Fitting a minibinder to a fungal dienelactone hydrolase domain

A site made largely of loops poses a chemical problem: its nonpolar side chains lie among charges and exposed backbone, and a binder must cover them without stranding polar groups away from water. The target here, a dienelactone hydrolase domain-containing protein from Agaricales, presented such a site to an 86-residue minibinder. All structures and effects on binding were computed, with nothing measured.

Target: MSCPSCIEGEILPGEPVGSIQADFNGAYLSPGPPSKTGRGRAVIVCTDVFGLAIPNPKLVADRLASRLECDVWIPDYFAGLIRNRPAVVDGRLASFFSLLKEKKNYDKLGAVGYCFGGSACIRLGATDFVQSIIVCHPGPYTFAEVRKVKVPSAWVCAEIDYTVPDHKRIATEAEYAKRKGTEQFVDYEFKVYKGTSHGFACRPDTKYPEIAEAFEQAIDQKVAWFEKTLPVS

Starting binder: MSEETKEKVLEALAKNLAEKDPNVPAIERFSPSESGIGTLVARAPDGKIYMQFFLADEEKATVFFVTFPVEDDSPSDFESFTADLN

This is the structural model for those sequences.
Amino acid sequence: MSCPSCIEGEILPGEPVGSIQADFNGAYLSPGPPSKTGRGRAVIVCTDVFGLAIPNPKLVADRLASRLECDVWIPDYFAGLIRNRPAVVDGRLASFFSLLKEKKNYDKLGAVGYCFGGSACIRLGATDFVQSIIVCHPGPYTFAEVRKVKVPSAWVCAEIDYTVPDHKRIATEAEYAKRKGTEQFVDYEFKVYKGTSHGFACRPDTKYPEIAEAFEQAIDQKVAWFEKTLPVS
Amino acid sequence: MSEETKEKVLEALAKNLAEKDPNVPAIERFSPSESGIGTLVARAPDGKIYMQFFLADEEKATVFFVTFPVEDDSPSDFESFTADLN
């Protein structure tokens, strides 16, 4: 008996086109076109719990780099360790952003994250490291964390998600909406993808056509959001 | 992944859940893929949810799990472990 809302995930086919950067603590880089990389934007992909152990985040990064015509980075924030509390991961992220500031000339940074990395993106949205975030079917987060987000935010939401049930998603969007008319208001959007479950935006099982379509539409949403919020001159 | 390996993964995950929560969490989903990645979702009687993400082959499963507390504003933990399947 099939389940179109199943939380099954799969490894995407294909070969990553970027490379691991030893000077950036083992981060993966998918470079933008050479003629475009001087435009001053880059995107950071915050992985799910699988990290770089599966090709999926690299393949998604490659798609984003091609579509946005900019560098896309995947920090290796698990560093091969078995215990990765959010505070430790956030420290590794801060170190990664310091390396970017030291060695690159980006003036606009966005972050997109999936599951565990979606939760990391919410926390990044409270920092000065990035100017826009995209949160895809995140893992655990608190409303206190959402209230601290100070950058434009797009949310890519699975219809069936144990980690973000409907009432939590609705309350989360309300936290953004409450700020309308205040200095703390930021642009935001929430899109719920019918027929999907947690993980669809990074680990789709493309044997199911509705999941494959949602994955592609979620990429379109990510591209459109960063084109809007990380404009190039 | 073979059916035998799927059974061994499920056994390892269930053992880990029992160690984490003696109130016998009910497994609501076990979703292994052909490639060896997958998810288990379990719910304790008090409403706490366990999500275990795994990457497995015939010899071992690496399991990453996240717990969600009953109250939304408490931080959750993230841990990993490796189970020998043989």
């Amino acid at each position: 008996m099939s389940c179109p809302s199943c939380i099954e995930g799969e490894i995407l086919p294909g070969e990553p086109v970027g490379s691991i950067q030893a000077d950036f603590n083992g981060a993966y880089l998918s470079p933008g076109p050479p003629s475009k990389t001087g435009r001053g934007r880059a995107v950071i992909v915050c992985t799910d719990v699988f990290g770089l152990a599966i090709p999926n985040p690299k393949l998604v990064a490659d798609r984003l780099a091609s579509r946005l015509e900019c560098d896309v980075w995947i920090p290796d924030y698990f560093a091969g360790l078995i215990r990765n509390r959010p505070a430790v991961v956030d420290g590794r992220l801060a170190s990664f952003f310091s390396l970017l500031k030291e060695k690159k000339n980006y003036d606009k940074l966005g972050a997109v994250g999936y599951c565990f990395g979606g939760s990391a993106c919410i926390r990044l949205g409270a920092t000065d490291f990035v100017q826009s975030i995209i949160v895809c079917h995140p893992g655990p987060y608190t409303f206190a964390e959402v209230r601290k987000v100070k950058v434009p935010s797009a949310w890519v939401c699975a219809e069936i998600d144990y980690t973000v049930p409907d009432h939590k998603r609705i309350a989360t969007e309300a936290e953004y909406a409450k700020r309308k008319g205040t200095e703390q208001f930021v642009d935001y959007e929430f899109k719920v993808y019918k027929g999907t479950s947690h993980g669809f935006a990074c680990r789709p099982d493309t044997k199911y056509p509705e999941i494959a379509e949602a994955f592609e539409q979620a990429i379109d949403q990510k591209v459109a959001w960063f084109e809007k919020t990380l404009p190039v001159s | 992944m073979s059916e035998e390996t799927k059974e061994k993964v499920l056994e390892a995950l269930a053992k880990n859940l029992a160690e984490k929560d003696p109130n016998v969490p009910a497994i609501e989903r076990f979703s292994p893929s052909e490639s060896g990645i997958g998810t288990l979702v379990a719910r304790a009687p008090d409403g706490k949810i366990y999500m275990q993400f795994f990457l497995a082959d015939e010899e071992k499963a690496t399991v990453f799990f996240v717990t969600f507390p009953v109250e939304d504003d408490s931080p959750s933990d993230f841990e990993s472990f490796t189970a020998d399947l043989n």

Each variant was built from the incumbent, the best design so far, and compared with it.

The first replacement was S76A, at a binder loop serine that rested against target P140. It was predicted to be favorable for binding and was carried forward. Alanine kept that contact, and binder D72 gained a hydrogen bond to target H167, although binder F78 lost some packing. Removing a hydroxyl probably suited the nonpolar proline ring.

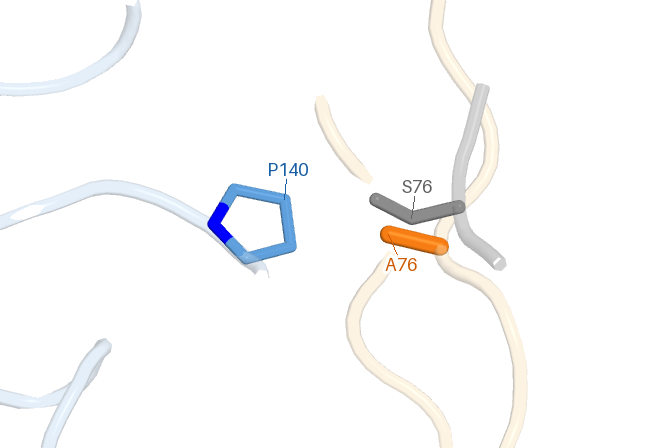
S76A beside target P140, with the old side chain gray, the new one orange and target residues blue. These views use one predicted model apiece and draw its polar contacts as dashes; the description keeps to bonds found in a majority of the models.

The next variant combined P69K, D72E and F81G. Strand residues P69 and F81 had no steady target contact, while loop residue D72 touched target F143 and hydrogen-bonded to H167 and, through backbone, K168. The variant was predicted to be the stronger binder and became the incumbent. E72 kept both bonds but left F143, and K69 and G81 made no steady contact. Binder F68 gained target V49 and F116, so the sheet may have settled differently, but no single replacement could be credited.

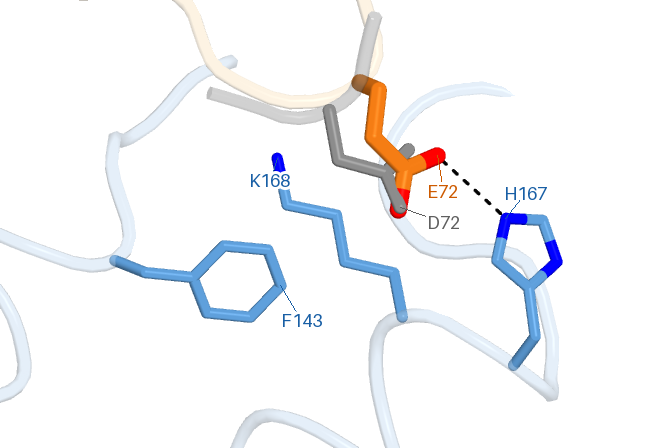
D72E with target F143, H167 and K168.

F54S, D73E and E79L came together. In the binder, F54 grazed target F50, loop residue D73 lay against T142 and hydrogen-bonded to the F143 backbone, and E79 formed a salt bridge with R83. The predicted interaction was strongly disfavored, and the variant was dropped. It could not be placed reliably on the target, leaving no new contacts to interpret. Losing the salt bridge, lengthening residue 73 or weakening the binder's fold could each have contributed.

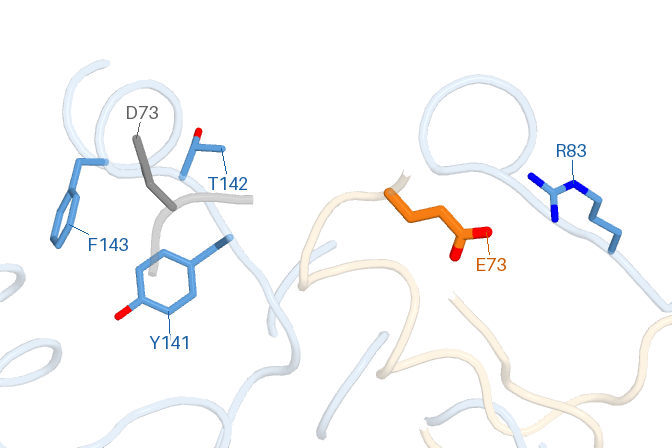
D73E, with the variant laid onto the earlier design's pose, near target R83, Y141, T142 and F143.

S74G altered a binder loop residue whose backbone hydrogen-bonded to that of target Y141. It was computed to be about neutral for binding and was not kept. Glycine preserved the bond, which needed no side chain.

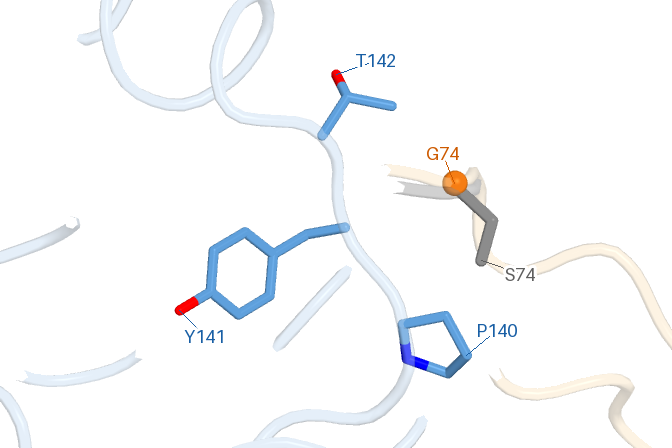
S74G with target P140, Y141 and T142.

Another variant joined T39R, V70S and D73W. Binder strand residues T39 and V70 respectively hydrogen-bonded to target E8 and brushed Y162 and T163, while D73 held T142 and the F143 backbone. This was predicted to be a far weaker binder and was discarded. R39 formed a salt bridge with E8, but S70 had no steady contact, and W73 gave up the aspartate's partners for target P140. Binder E72 also lost its bond to H167. Disruption of this polar loop was a plausible cause, though the replacements were not separated.

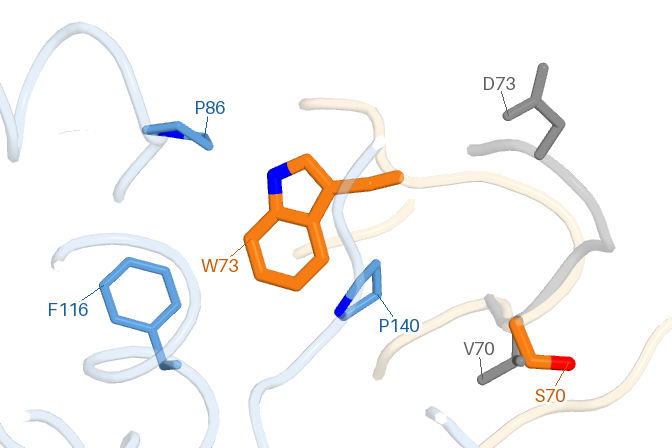
D73W and V70S, with the old binder laid onto the new pose, near target P86, F116 and P140.

S35I, P75D and F78V changed three binder loop positions. S35 hydrogen-bonded to target E10 and touched I11, P75 skimmed P140, T142 and E145, and F78 nestled among target V49, F78, N84 and F116. Interaction was predicted to be disfavored, so the incumbent stood. I35 retained only I11, D75 met P86, and V78 reached only F116. Binder S33 lost its bond to E10 too. The cost may have come from leaving that carboxylate without partners, from shrinking the aromatic ring to a valine, or from both.

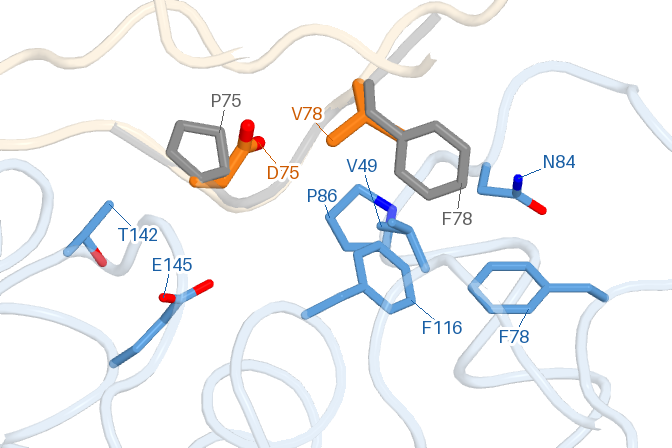
F78V and P75D with target V49, F78, N84, P86, F116, T142 and E145.

R29N replaced an arginine on the binder's first strand that formed a salt bridge with target E8. It was predicted to be favorable for binding and was adopted. Asparagine hydrogen-bonded to the target's S5 backbone and leaned against I7, while binder S31 gained a bond to the I7 backbone and T39 packed against I7. The short amide apparently let the target's N-terminal loop fit more closely, outweighing an ion pair for which water would compete.

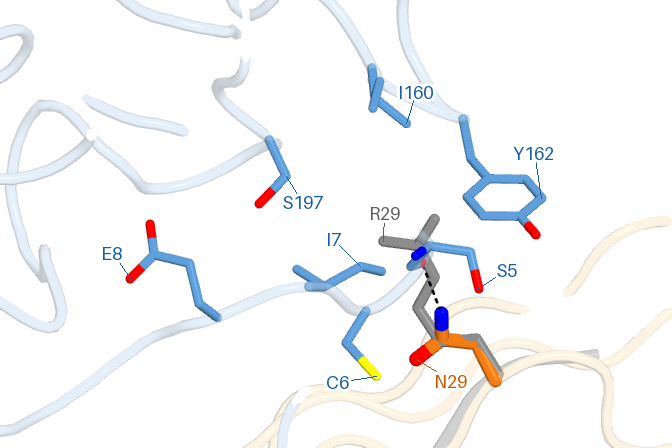
R29N with target S5, C6, I7, E8, I160, Y162 and S197.

D77Y changed a binder loop aspartate lying against target P86. The variant was predicted to bind about as well as the incumbent and was set aside. Tyrosine met the same proline, its ring finding no additional partner.

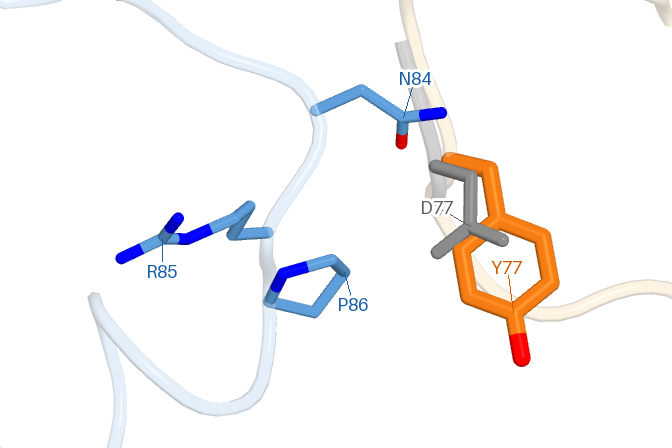
D77Y with target N84, R85 and P86.

D77A shortened that same aspartate beside P86. The modelled interaction was essentially unaffected, and the incumbent remained. Alanine only grazed target N84 and P86. Since acidic, aromatic and small residues fared alike, this side chain probably contributed little.

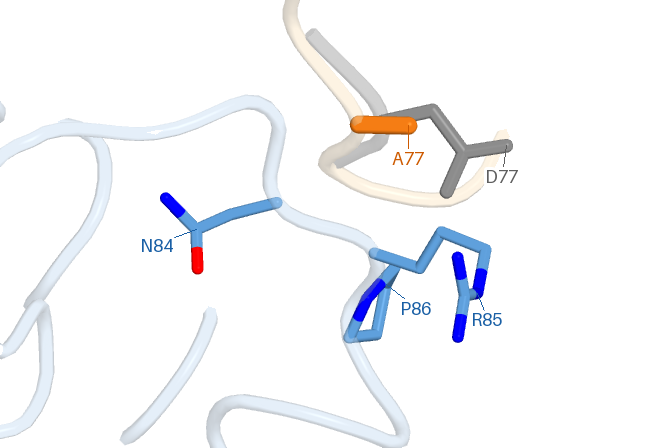
D77A with target N84, R85 and P86.

D73N removed the charge from the binder residue that contacted target T142 and the F143 backbone. It was predicted to be roughly neutral for binding and was not retained. Asparagine reproduced both contacts. Size and hydrogen bonding therefore seemed more important than charge, consistent with the poor showing of the combinations containing E73 or W73.

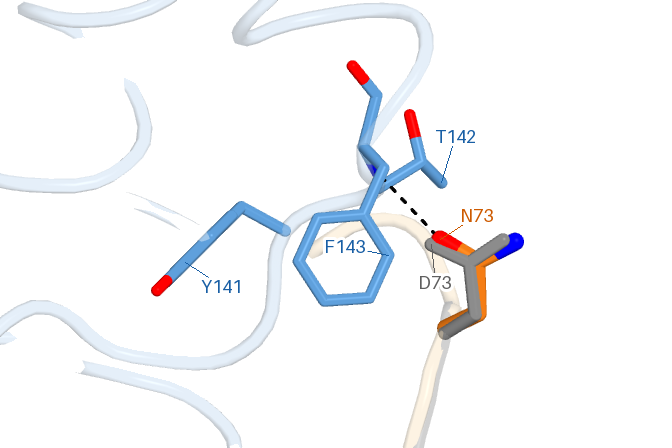
D73N with target Y141, T142 and F143.

M51V altered a methionine on the binder's third strand that lightly touched target I7, Y162 and T163. The variant was expected to be a comparable binder and was passed over. Valine still brushed Y162 and T163, suggesting that methionine's extra reach added little.

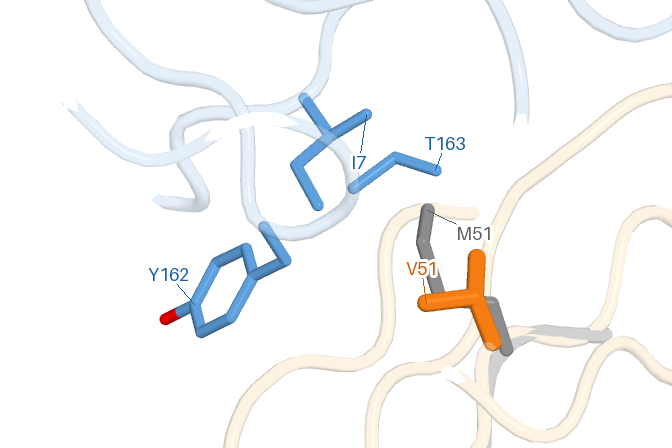
M51V with target I7, Y162 and T163.

M51Y, F53Y and F68L changed the binder's sheet face. Beside the lightly engaged M51, F53 covered target V49, F50 and H198, and F68 covered V49, F116 and P140. The computed interaction was disfavored, and the variant was rejected. Y51 met Y162 and H198, and Y53 added contact with R203 and a hydrogen bond to H198, but L68 kept only P140. Binder N29 and S31 also lost their bonds to the target backbone. Crowding by the tyrosines or thinner packing by the leucine could have been responsible.

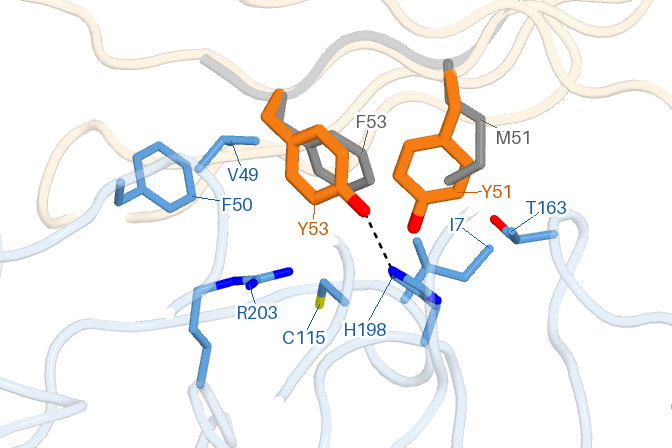
F53Y and M51Y with target I7, V49, F50, C115, T163, H198 and R203.

A76V enlarged the binder alanine that now sat against target F116 and P140. It was predicted to be about neutral for binding, and alanine stayed. Valine kept both partners and reached S119 as well. Either small nonpolar residue apparently suited the spot better than serine.

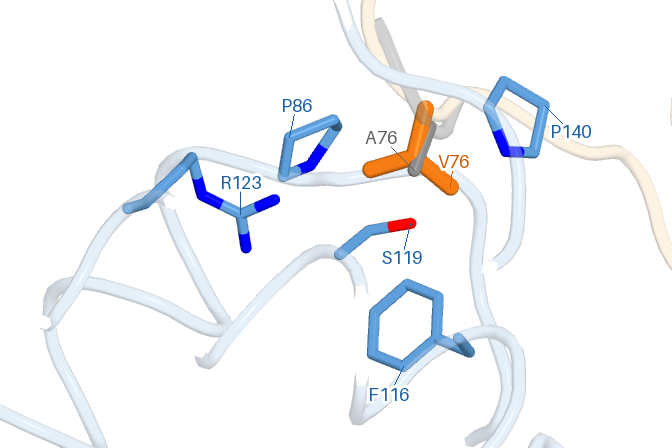
A76V with target P86, F116, S119, R123 and P140.

M51R put a charge in place of the binder methionine near target I7, Y162 and T163. The variant was predicted to be the weaker binder and was not kept. Arginine formed salt bridges with target E8 and D161, hydrogen-bonded to T163 and touched H198. However, binder N29 lost S5 and I7 and bonded to the C6 backbone instead. The long side chain may have displaced the target's N-terminal loop, as tyrosine possibly had, while its ion pairs failed to repay the cost of shedding water.

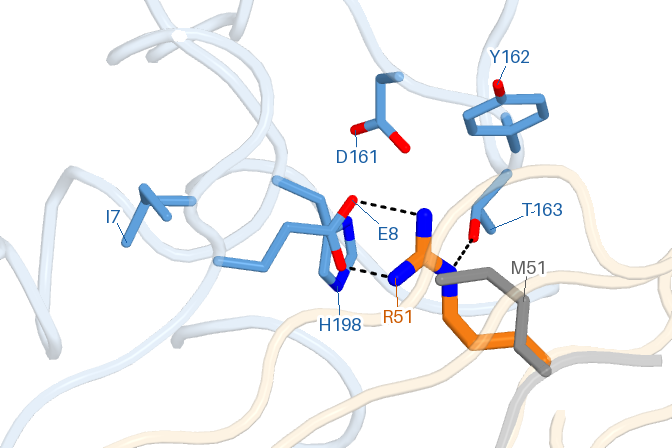
M51R with target I7, E8, D161, Y162, T163 and H198.

R43K changed an arginine on the binder's second strand that just reached target Y162. Interaction was predicted to be little affected, and arginine was retained. Lysine made no steady contact, suggesting a peripheral position.

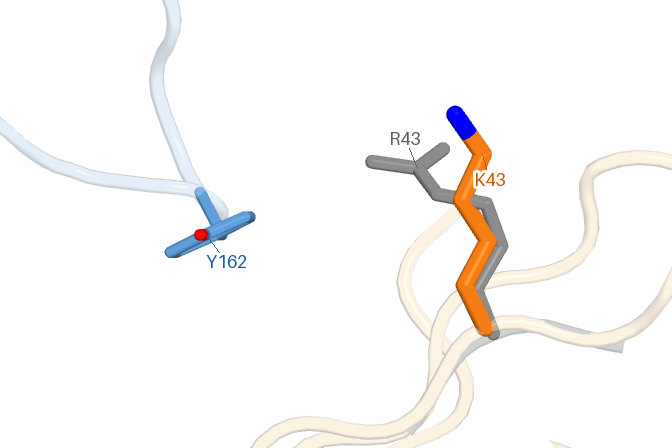
R43K with target Y162.

E34A removed a binder loop carboxylate that made glancing contact with target E10. It was computed to be about neutral for binding and was not adopted. Alanine made a backbone hydrogen bond to E10, and any relief of charge repulsion was apparently too small to matter.

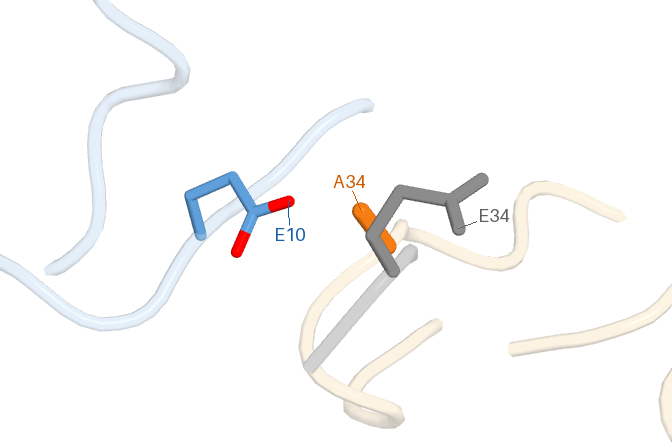
E34A with target E10.

The best design overall carried R29N, P69K, D72E, S76A and F81G. It was predicted to bind far better than the start, with a confidently modelled interface.

Final binder: MSEETKEKVLEALAKNLAEKDPNVPAIENFSPSESGIGTLVARAPDGKIYMQFFLADEEKATVFFVTFKVEEDSPADFESGTADLN

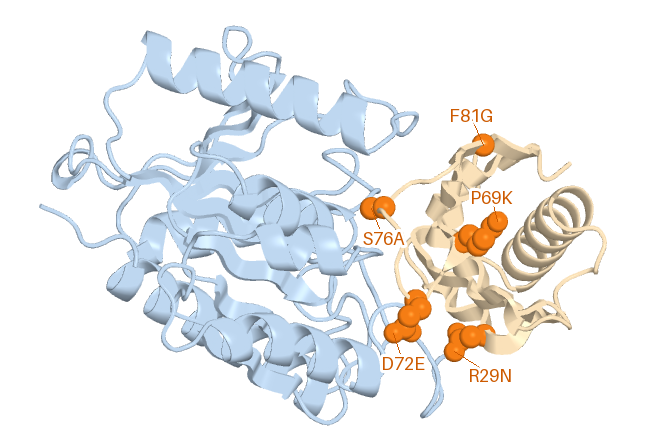
The final complex, with the target pale blue, the binder pale orange and side chains that differ from the start as orange spheres.

The predictions favored a nonpolar center bordered by short hydrogen-bonding groups. In that center, binder I37 and phenylalanines 53, 68 and 78 together covered target I11, V49, F50, F78, F116, P140 and H198, although none was tested alone. Binder position 76 suited alanine or valine, and position 51 methionine or valine.

At one border, the predictions favored asparagine at binder position 29, with serines 31, 33 and 35 bonding to the target's I7 backbone and E10. At the other, binder E72 engaged target H167 and K168, aspartate or asparagine at 73 met the F143 backbone, and the backbone of 74 paired with Y141. Binder positions 34, 43, 74 and 77 tolerated the replacements tried. The predictions argued against arginine at 51 and, less certainly, against larger residues at 73, smaller ones at 68 and 78, and new salt bridges gained at the expense of existing fit.